The binder covers a patch on the SbsA Ig-like domain-containing protein from a Poribacteria bacterium, made up of strand surface, an adjoining loop and a short helical stretch. The patch combines glycines, threonines and valines with an exposed phenylalanine and several glutamates. The binder is a 115-residue nanobody (VHH), numbered sequentially rather than by an antibody scheme.

Target sequence: MVPPDHTSPEITGGTVFDGEEDVDPEVINGGGVIEITFSEEVSGNIALQTEGGDDVGWIGKVEGTKGTLELVKGKEIGNETTYVIKGRVADAAGNKTDVSITFTTKGKE

Starting nanobody: QVQLQESGGGLVQAGGSLRLSCAVSGITSSDYRDYWYRQAPGKQRELVAIIFSSGFIYYADSAKGRFTISRDNTKNTVYLQMDNLKPEDTAVYYCNARTRRGSYWGQGTQVTVSS

The predicted pose of the binder on its target:
């Protein structure tokens, strides 16, 4: 039995900031991974979506204190496009956090 | 006030190594990203490497296999180890820290690689 835990998991960092603009898609696609860090160990799901809610198709995984979205060939993100990292995670005590991180990629140079 | 100060540049022969440092002060959040950029005379500034707060690292193609970015959180310092240097690596190297609140630049350090 875990100790009482009244605090929901928090997002403590990652490859993109919520609300970030001018994200370079070459960095994201070239790295091939988007990471999110949490304040504690979590379980759950994350996905990379378009602003309209369509799944982009990267492979999402939540393990330990990290969430990852891994690039699948042919699913590269594009320029001048808004994406949302969407999901739900929970700690061992069942406290939940909805993940909703929005970022917008820069225009072509 | 956020301040970034690069050091470690200098003159080195091709094939040699240099280690650049970027001392970061005034950032109160642990969630920031550090970038190394470089700008050769007459050229546009180009990205070299990124280290994210999670420890994830990105290298531009020109840096892969020769340069290593790292961070010492106890000193709030980011490093760029540059090995097997080539004349085309000659540039002013800049560090850049990006936070949720803003983007901050150092003044740069000159790296000159002679043949």
């Amino acid at each position: 039995m875990v100790p009482p835990d009244h605090t929901s998991p928090e997002i403590t960092g990652g490859t993109v900031f919520d609300g970030e603009e001018d994200v370079d898609p070459e960095v994201i696609n070239g790295g091939g991974v988007i990471e999110i860090t949490f304040s504690e160990e979590v379980s759950g799901n994350i996905a990379l979506q378009t602003e309209g809610g369509d799944d982009v198709g990267w492979i999402g995984k939540v393990e330990g204190t990290k969430g990852t979205l891994e690039l699948v060939k042919g699913k590269e993100i594009g320029n001048e496009t808004t994406y949302v990292i969407k999901g739900r995670v929970a700690d061992a005590a069942g406290n939940k956090t909805d993940v909703s991180i929005t970022f917008t990629t820069k225009g072509k140079e | 006030q956020v301040q970034l100060q690069e050091s470690g540049g200098g003159l080195v022969q091709a094939g040699g190594s240099l280690r650049l440092s970027c001392a970061v002060s005034g950032i109160t959040s642990s969630d920031y990203r550090d970038y190394w950029y470089r700008q050769a005379p007459g050229k546009q500034r180009e990205l070299v490497a990124i280290i994210f707060s999670s420890g994830f690292i990105y290298y531009a193609d020109s840096a892969k296999g020769r340069f290593t970015i790292s961070r010492d959180n106890t000193k709030n310092t980011v490093y760029l180890q540059m090995d097997n240097l080539k004349p085309e690596d000659t540039a002013v190297y800049y560090c850049n820290a990006r936070t949720r609140r803003g983007s901050y630049w150092g003044q740069g350090t000159q790296v000159t690689v002679s043949s």

All structures and binding effects described here are computed, not measured.

In the starting model, binder R33 in CDR1 and R100 in CDR3 lie against the target loop at F17. In CDR2, binder F52 rests on target T15, binder S54 hydrogen-bonds to target E35, and binder I50, F56 and Y58 cover the region from target V27 to V33. Each variant carries substitutions in the binder and is compared with the reference, the best design up to that point, initially the starting nanobody.

## Variant 1: F52H and R100S

Binder F52 packs against target T15, and binder R100 against target F17. With both replaced, predicted affinity falls sharply. The variant has no reliable pose. Smaller, more polar side chains may cover these residues poorly, but the two effects cannot be separated.

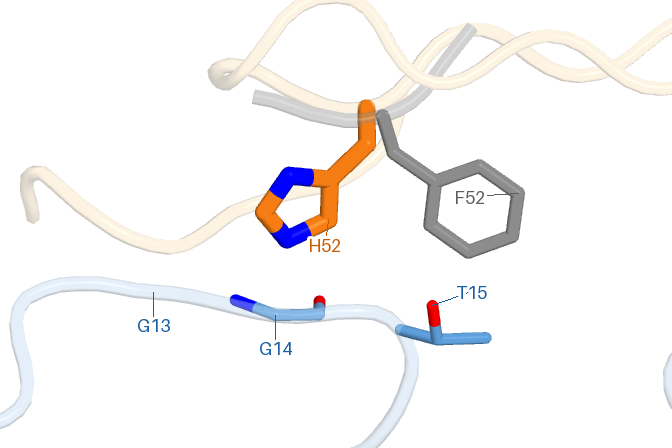
F52H, overlaid on the reference pose near target G13, G14 and T15, with the old side chain gray, the new one orange and target residues blue. These views use one predicted model apiece and draw its polar contacts as dashes; the description keeps to bonds found in a majority of the models.

## Variant 2: D31A and Y58W

Binder D31 grazes target T12, G13, G14 and F17, while binder Y58 lies on target V27 and G30. The pair is predicted to diminish binding, and the model cannot place the nanobody with confidence. Tryptophan may be too bulky for the helix surface, or the aspartate may matter despite its light contact.

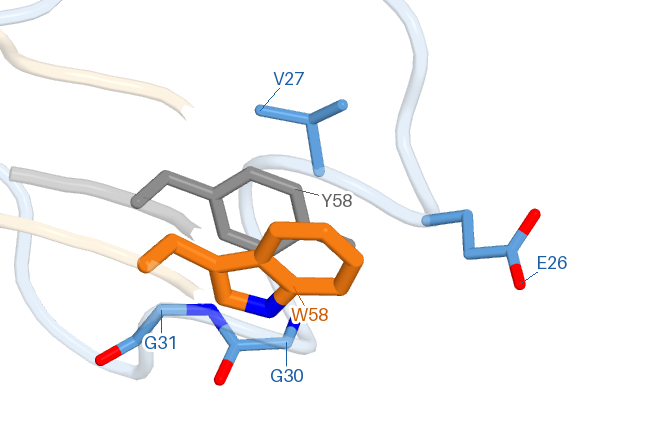
Y58W beside target E26, V27, G30 and G31.

## Variant 3: S53F and R98W

Binder S53 has no persistent target contact, and binder R98 only brushes target F17. Predicted affinity is much lower with the two aromatics, and no dependable pose emerges. The edge of the interface may lack room for one or both rings.

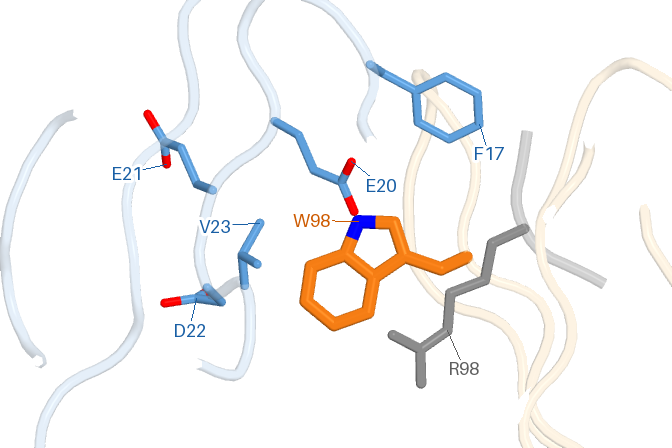
R98W near target F17, E20, E21, D22 and V23.

## Variant 4: S53A and S54V

Binder S53 makes no steady contact, whereas binder S54 hydrogen-bonds to target E35. Predicted affinity is essentially unchanged, and the reference stays. A53 also lacks a steady partner, and V54 packs against target E35, perhaps making up for the lost hydrogen bond.

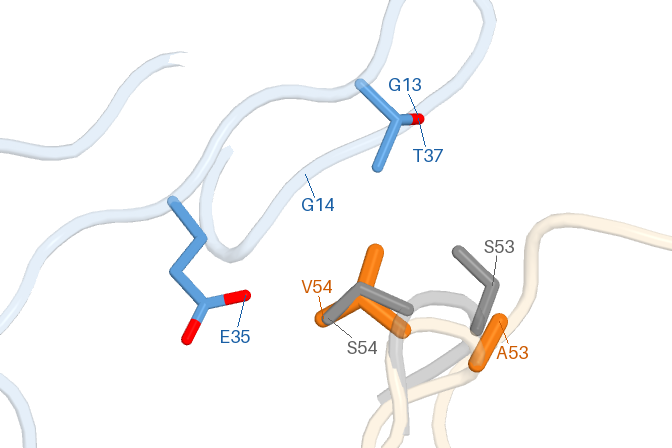
S54V and S53A near target G13, G14, E35 and T37.

## Variant 5: R100Y

Binder R100 rests on target F17. Tyrosine in its place is inferior by the score, and the binding geometry becomes uncertain. Although aromatic rings often pair well, this CDR3 position may not present a large, rigid side chain at a suitable angle.

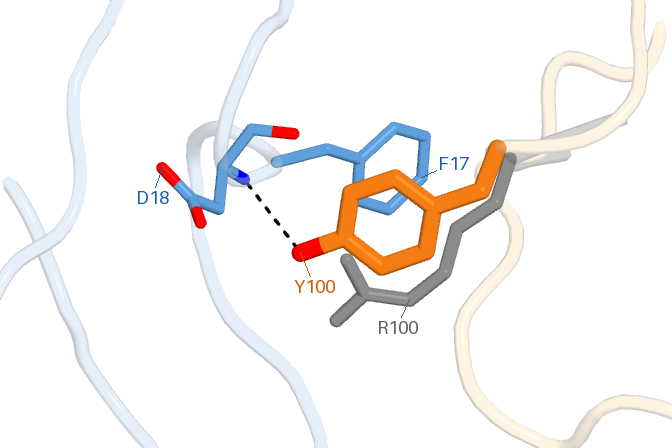
R100Y beside target F17 and D18.

## Variant 6: D31S and Y58F

Binder D31 lightly touches target T12 to G14 and F17, and binder Y58 covers target V27 and G30. Predicted affinity falls. Without a trustworthy pose, the contacts cannot show whether the lost carboxylate or the lost tyrosine hydroxyl is responsible.

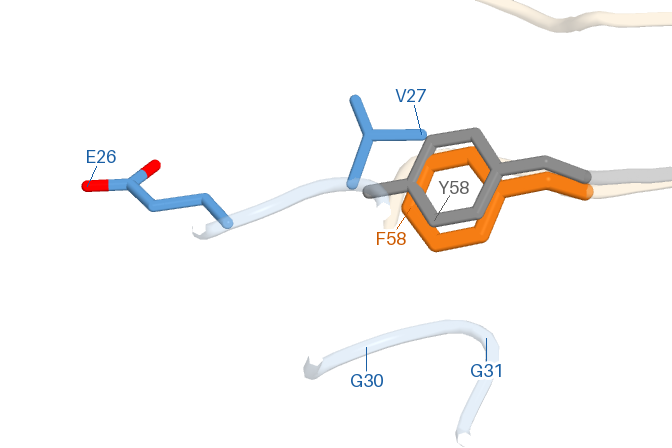
Y58F near target E26, V27, G30 and G31.

## Variant 7: F56L

Binder F56 packs against target G31 and V33. Leucine here is predicted to boost binding, and this variant becomes the reference. L56 keeps the contact with target V33 and gives up that with G31. A smaller, branched side chain may settle against the valine more easily than a flat ring.

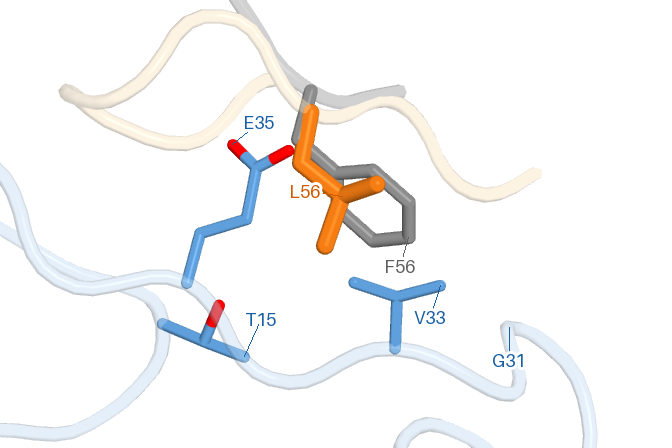
F56L among target T15, G31, V33 and E35.

## Variant 8: R33Y and Y58N

Binder R33 lies on target F17 and forms a salt bridge with target E20, while binder Y58 sits over target V27 and G30. Predicted affinity falls steeply, and the model finds no convincing pose. Tyrosine cannot form the salt bridge and asparagine offers the helix little nonpolar surface, so either could contribute.

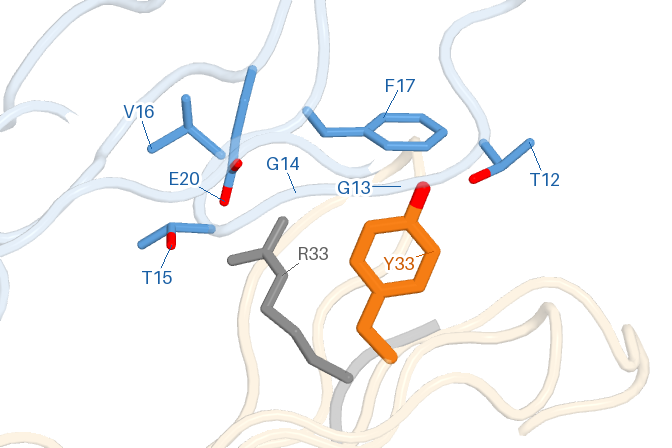
R33Y near target T15, V16, F17 and E20.

## Variant 9: Y32E and S54E

Binder Y32 scarcely reaches target F17. Binder S54 packs against and hydrogen-bonds to target E35, and has a backbone hydrogen bond with target K66. The variant is far inferior by the score. E32 has no steady contact, while E54 touches target T37 and brings its negative charge close to target E35. That repulsion is the likeliest cause, though it is not tested alone.

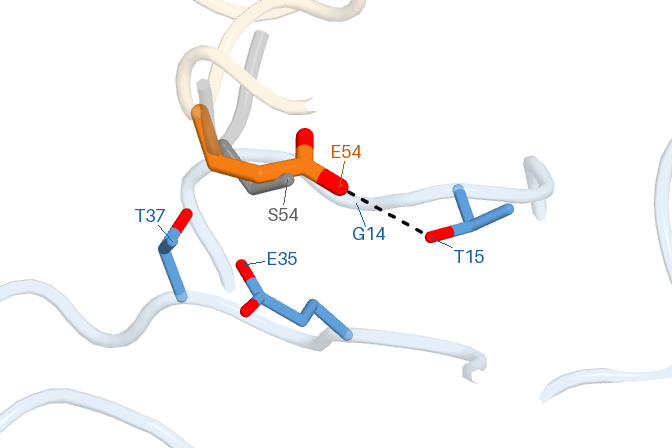
S54E near target G14, T15, E35 and T37.

## Variant 10: S54T and R100P

Binder S54 hydrogen-bonds to target E35, and binder R100 contacts target F17. Predicted affinity rises, and both substitutions join F56L in the reference. T54 keeps the hydrogen bond and packs against target G14, E35 and T37, while P100 lies on target F17. Binder D31 now packs on target G13, and binder R33 regains a hydrogen bond to the target T15 backbone seen in the starting model. The added methyl may fill space on the strands and proline may stiffen CDR3, but this comparison cannot apportion the gain.

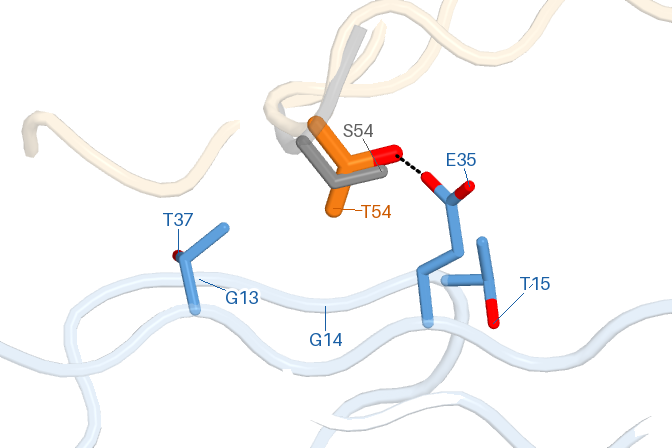
S54T among target G13, G14, T15, E35 and T37.

## Variant 11: Y32E and Y58F

Binder Y32 makes only glancing contact with target F17, and binder Y58 packs on target V27 and G30. Predicted affinity is higher, so both substitutions are carried forward. E32 has no lasting partner and F58 keeps the tyrosine's contacts, which leaves the gain unexplained. Both appeared in lower-scoring pairs, suggesting that D31S and S54E caused those losses, although the background has also changed.

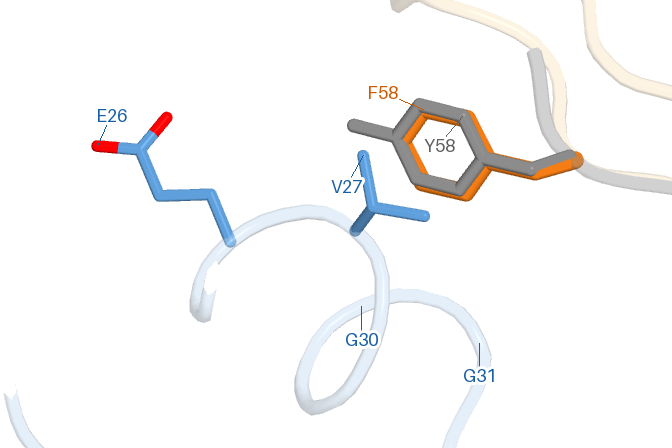
Y58F against target E26, V27, G30 and G31.

## Variant 12: T54S

Binder T54 packs against target G14, E35 and T37 and hydrogen-bonds to E35. Returning to serine is predicted to diminish binding. S54 retains its interactions with target E35 but loses G14 and T37. This single change supports a role for the threonine methyl in packing on the strands.

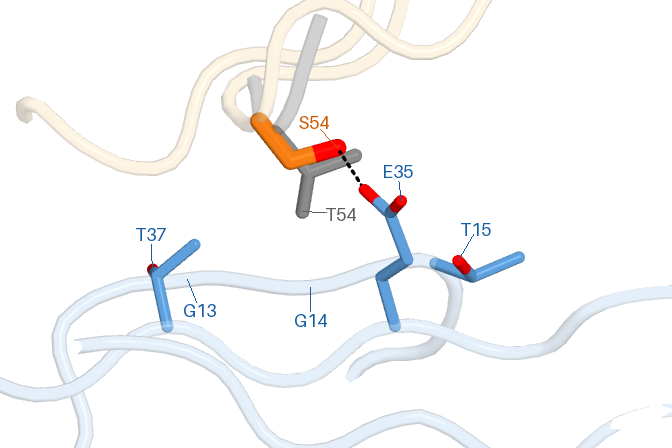
T54S near target G13, G14, T15, E35 and T37.

## Variant 13: T54K and P100I

Binder T54 sits among target G14, E35 and T37, and binder P100 rests on target F17. Predicted affinity is far lower, with no reliable pose. Lysine could in principle pair with target E35 but may be too long for this spot, and isoleucine lacks proline's backbone constraint.

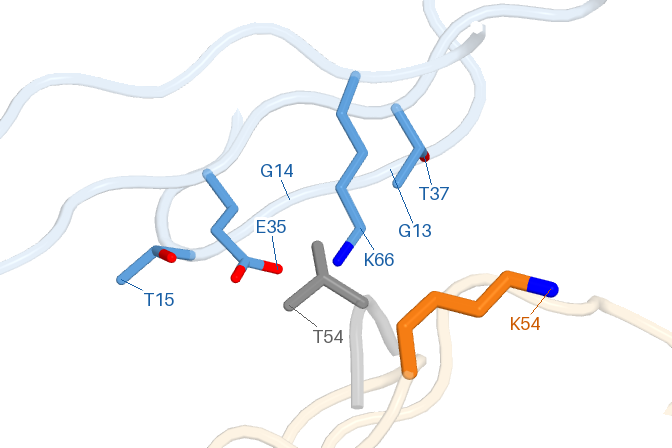
T54K near target G14, E35, T37 and K66.

## Variant 14: F52T and P100N

Binder F52 covers target T15, and binder P100 contacts target F17. The substitutions are predicted to diminish binding greatly, and the nanobody's placement is uncertain. As in variant 1, both positions receive small polar residues, which probably weakens packing at one or both.

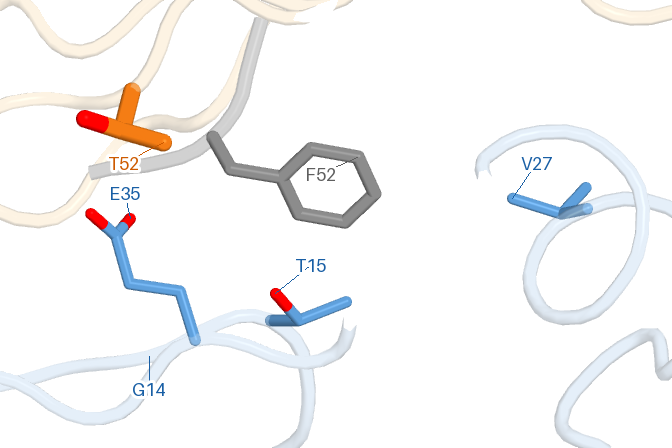
F52T near target G14, T15, V27 and E35.

## Variant 15: D31N and R33D

Binder D31 packs on target G13 and F17 and hydrogen-bonds to the G14 backbone. Binder R33 engages the target T15 backbone, F17 and E20. Predicted affinity falls markedly, and no credible pose is found. Reversing the charge that faces target E20 is the more obvious liability, although D31N may contribute.

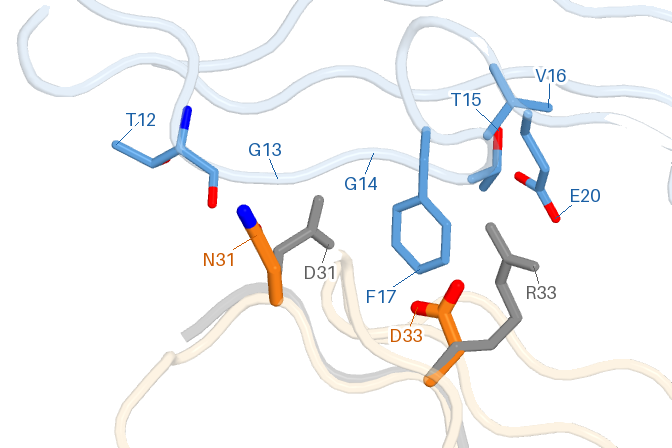
R33D and D31N, overlaid on the reference pose near target G13, G14, T15, F17 and E20.

## Variant 16: I50M and T54R

Binder I50 touches target V27, and binder T54 contacts target G14, E35 and T37. This variant is much inferior by the score. M50 still reaches target V27, but R54 keeps only T37 and forms no salt bridge with E35. Binder L56 loses target V33, while binder L47 and F58 gain contacts with target V27 and E26, respectively. The longer side chains may shift CDR2 from the strands toward the helix.

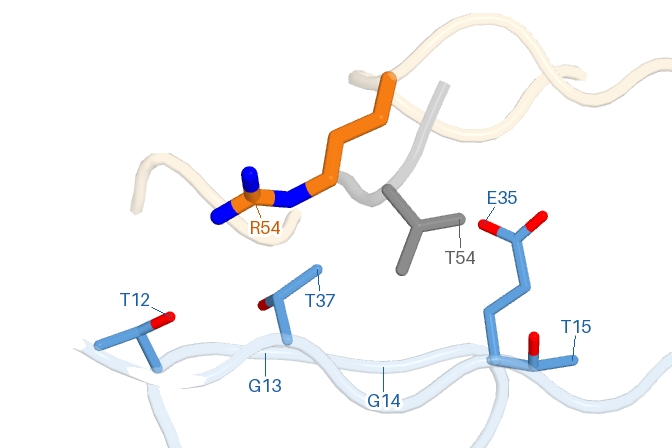
T54R near target G14, T15, E35 and T37.

## The best design and what the target favors

Variant 11 is the best design overall, carrying Y32E, S54T, F56L, Y58F and R100P. Its predicted affinity is much higher than that of the starting nanobody, and its interface is modelled with confidence.

Final nanobody: QVQLQESGGGLVQAGGSLRLSCAVSGITSSDERDYWYRQAPGKQRELVAIIFSTGLIFYADSAKGRFTISRDNTKNTVYLQMDNLKPEDTAVYYCNARTPRGSYWGQGTQVTVSS

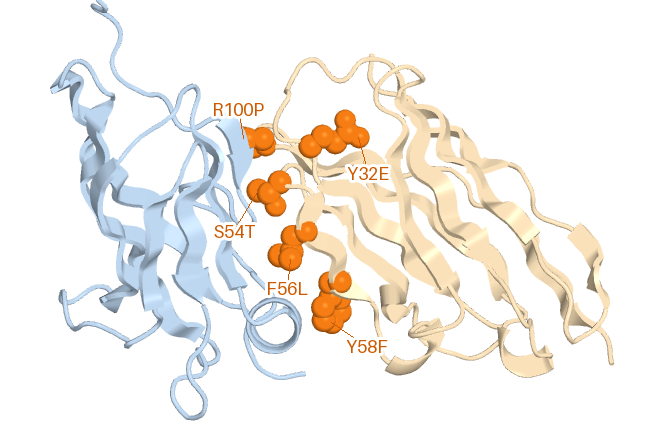
The final complex, with the target pale blue, the binder pale orange and side chains that differ from the start as orange spheres.

On the target strands, the predictions favor compact side chains, and single substitutions support two choices. Threonine at binder position 54 hydrogen-bonds to target E35 while packing on G14 and T37. Leucine at binder position 56 covers target V33 and, in the final model, T15. Nearby, binder F52 rests on target T15, and binder D31 and S53 hydrogen-bond to the target G14 backbone.

At the target loop, the favored design keeps a positive charge, binder R33, opposite target E20 and surrounds target F17 with binder D31, R33, R98 and P100. At the helix, it offers nonpolar surface, with binder I50 and F58 on target V27 and F58 also on G30. These preferences are less certain, because they rest on modelled contacts and mostly on paired substitutions.

The predictions disfavor tyrosine at binder position 100. With the same caution about pairs, they also argue against long charged residues of either sign at binder position 54, loss of the arginine at 33, polar replacements at 52, and added aromatic bulk at 53, 58 or 98.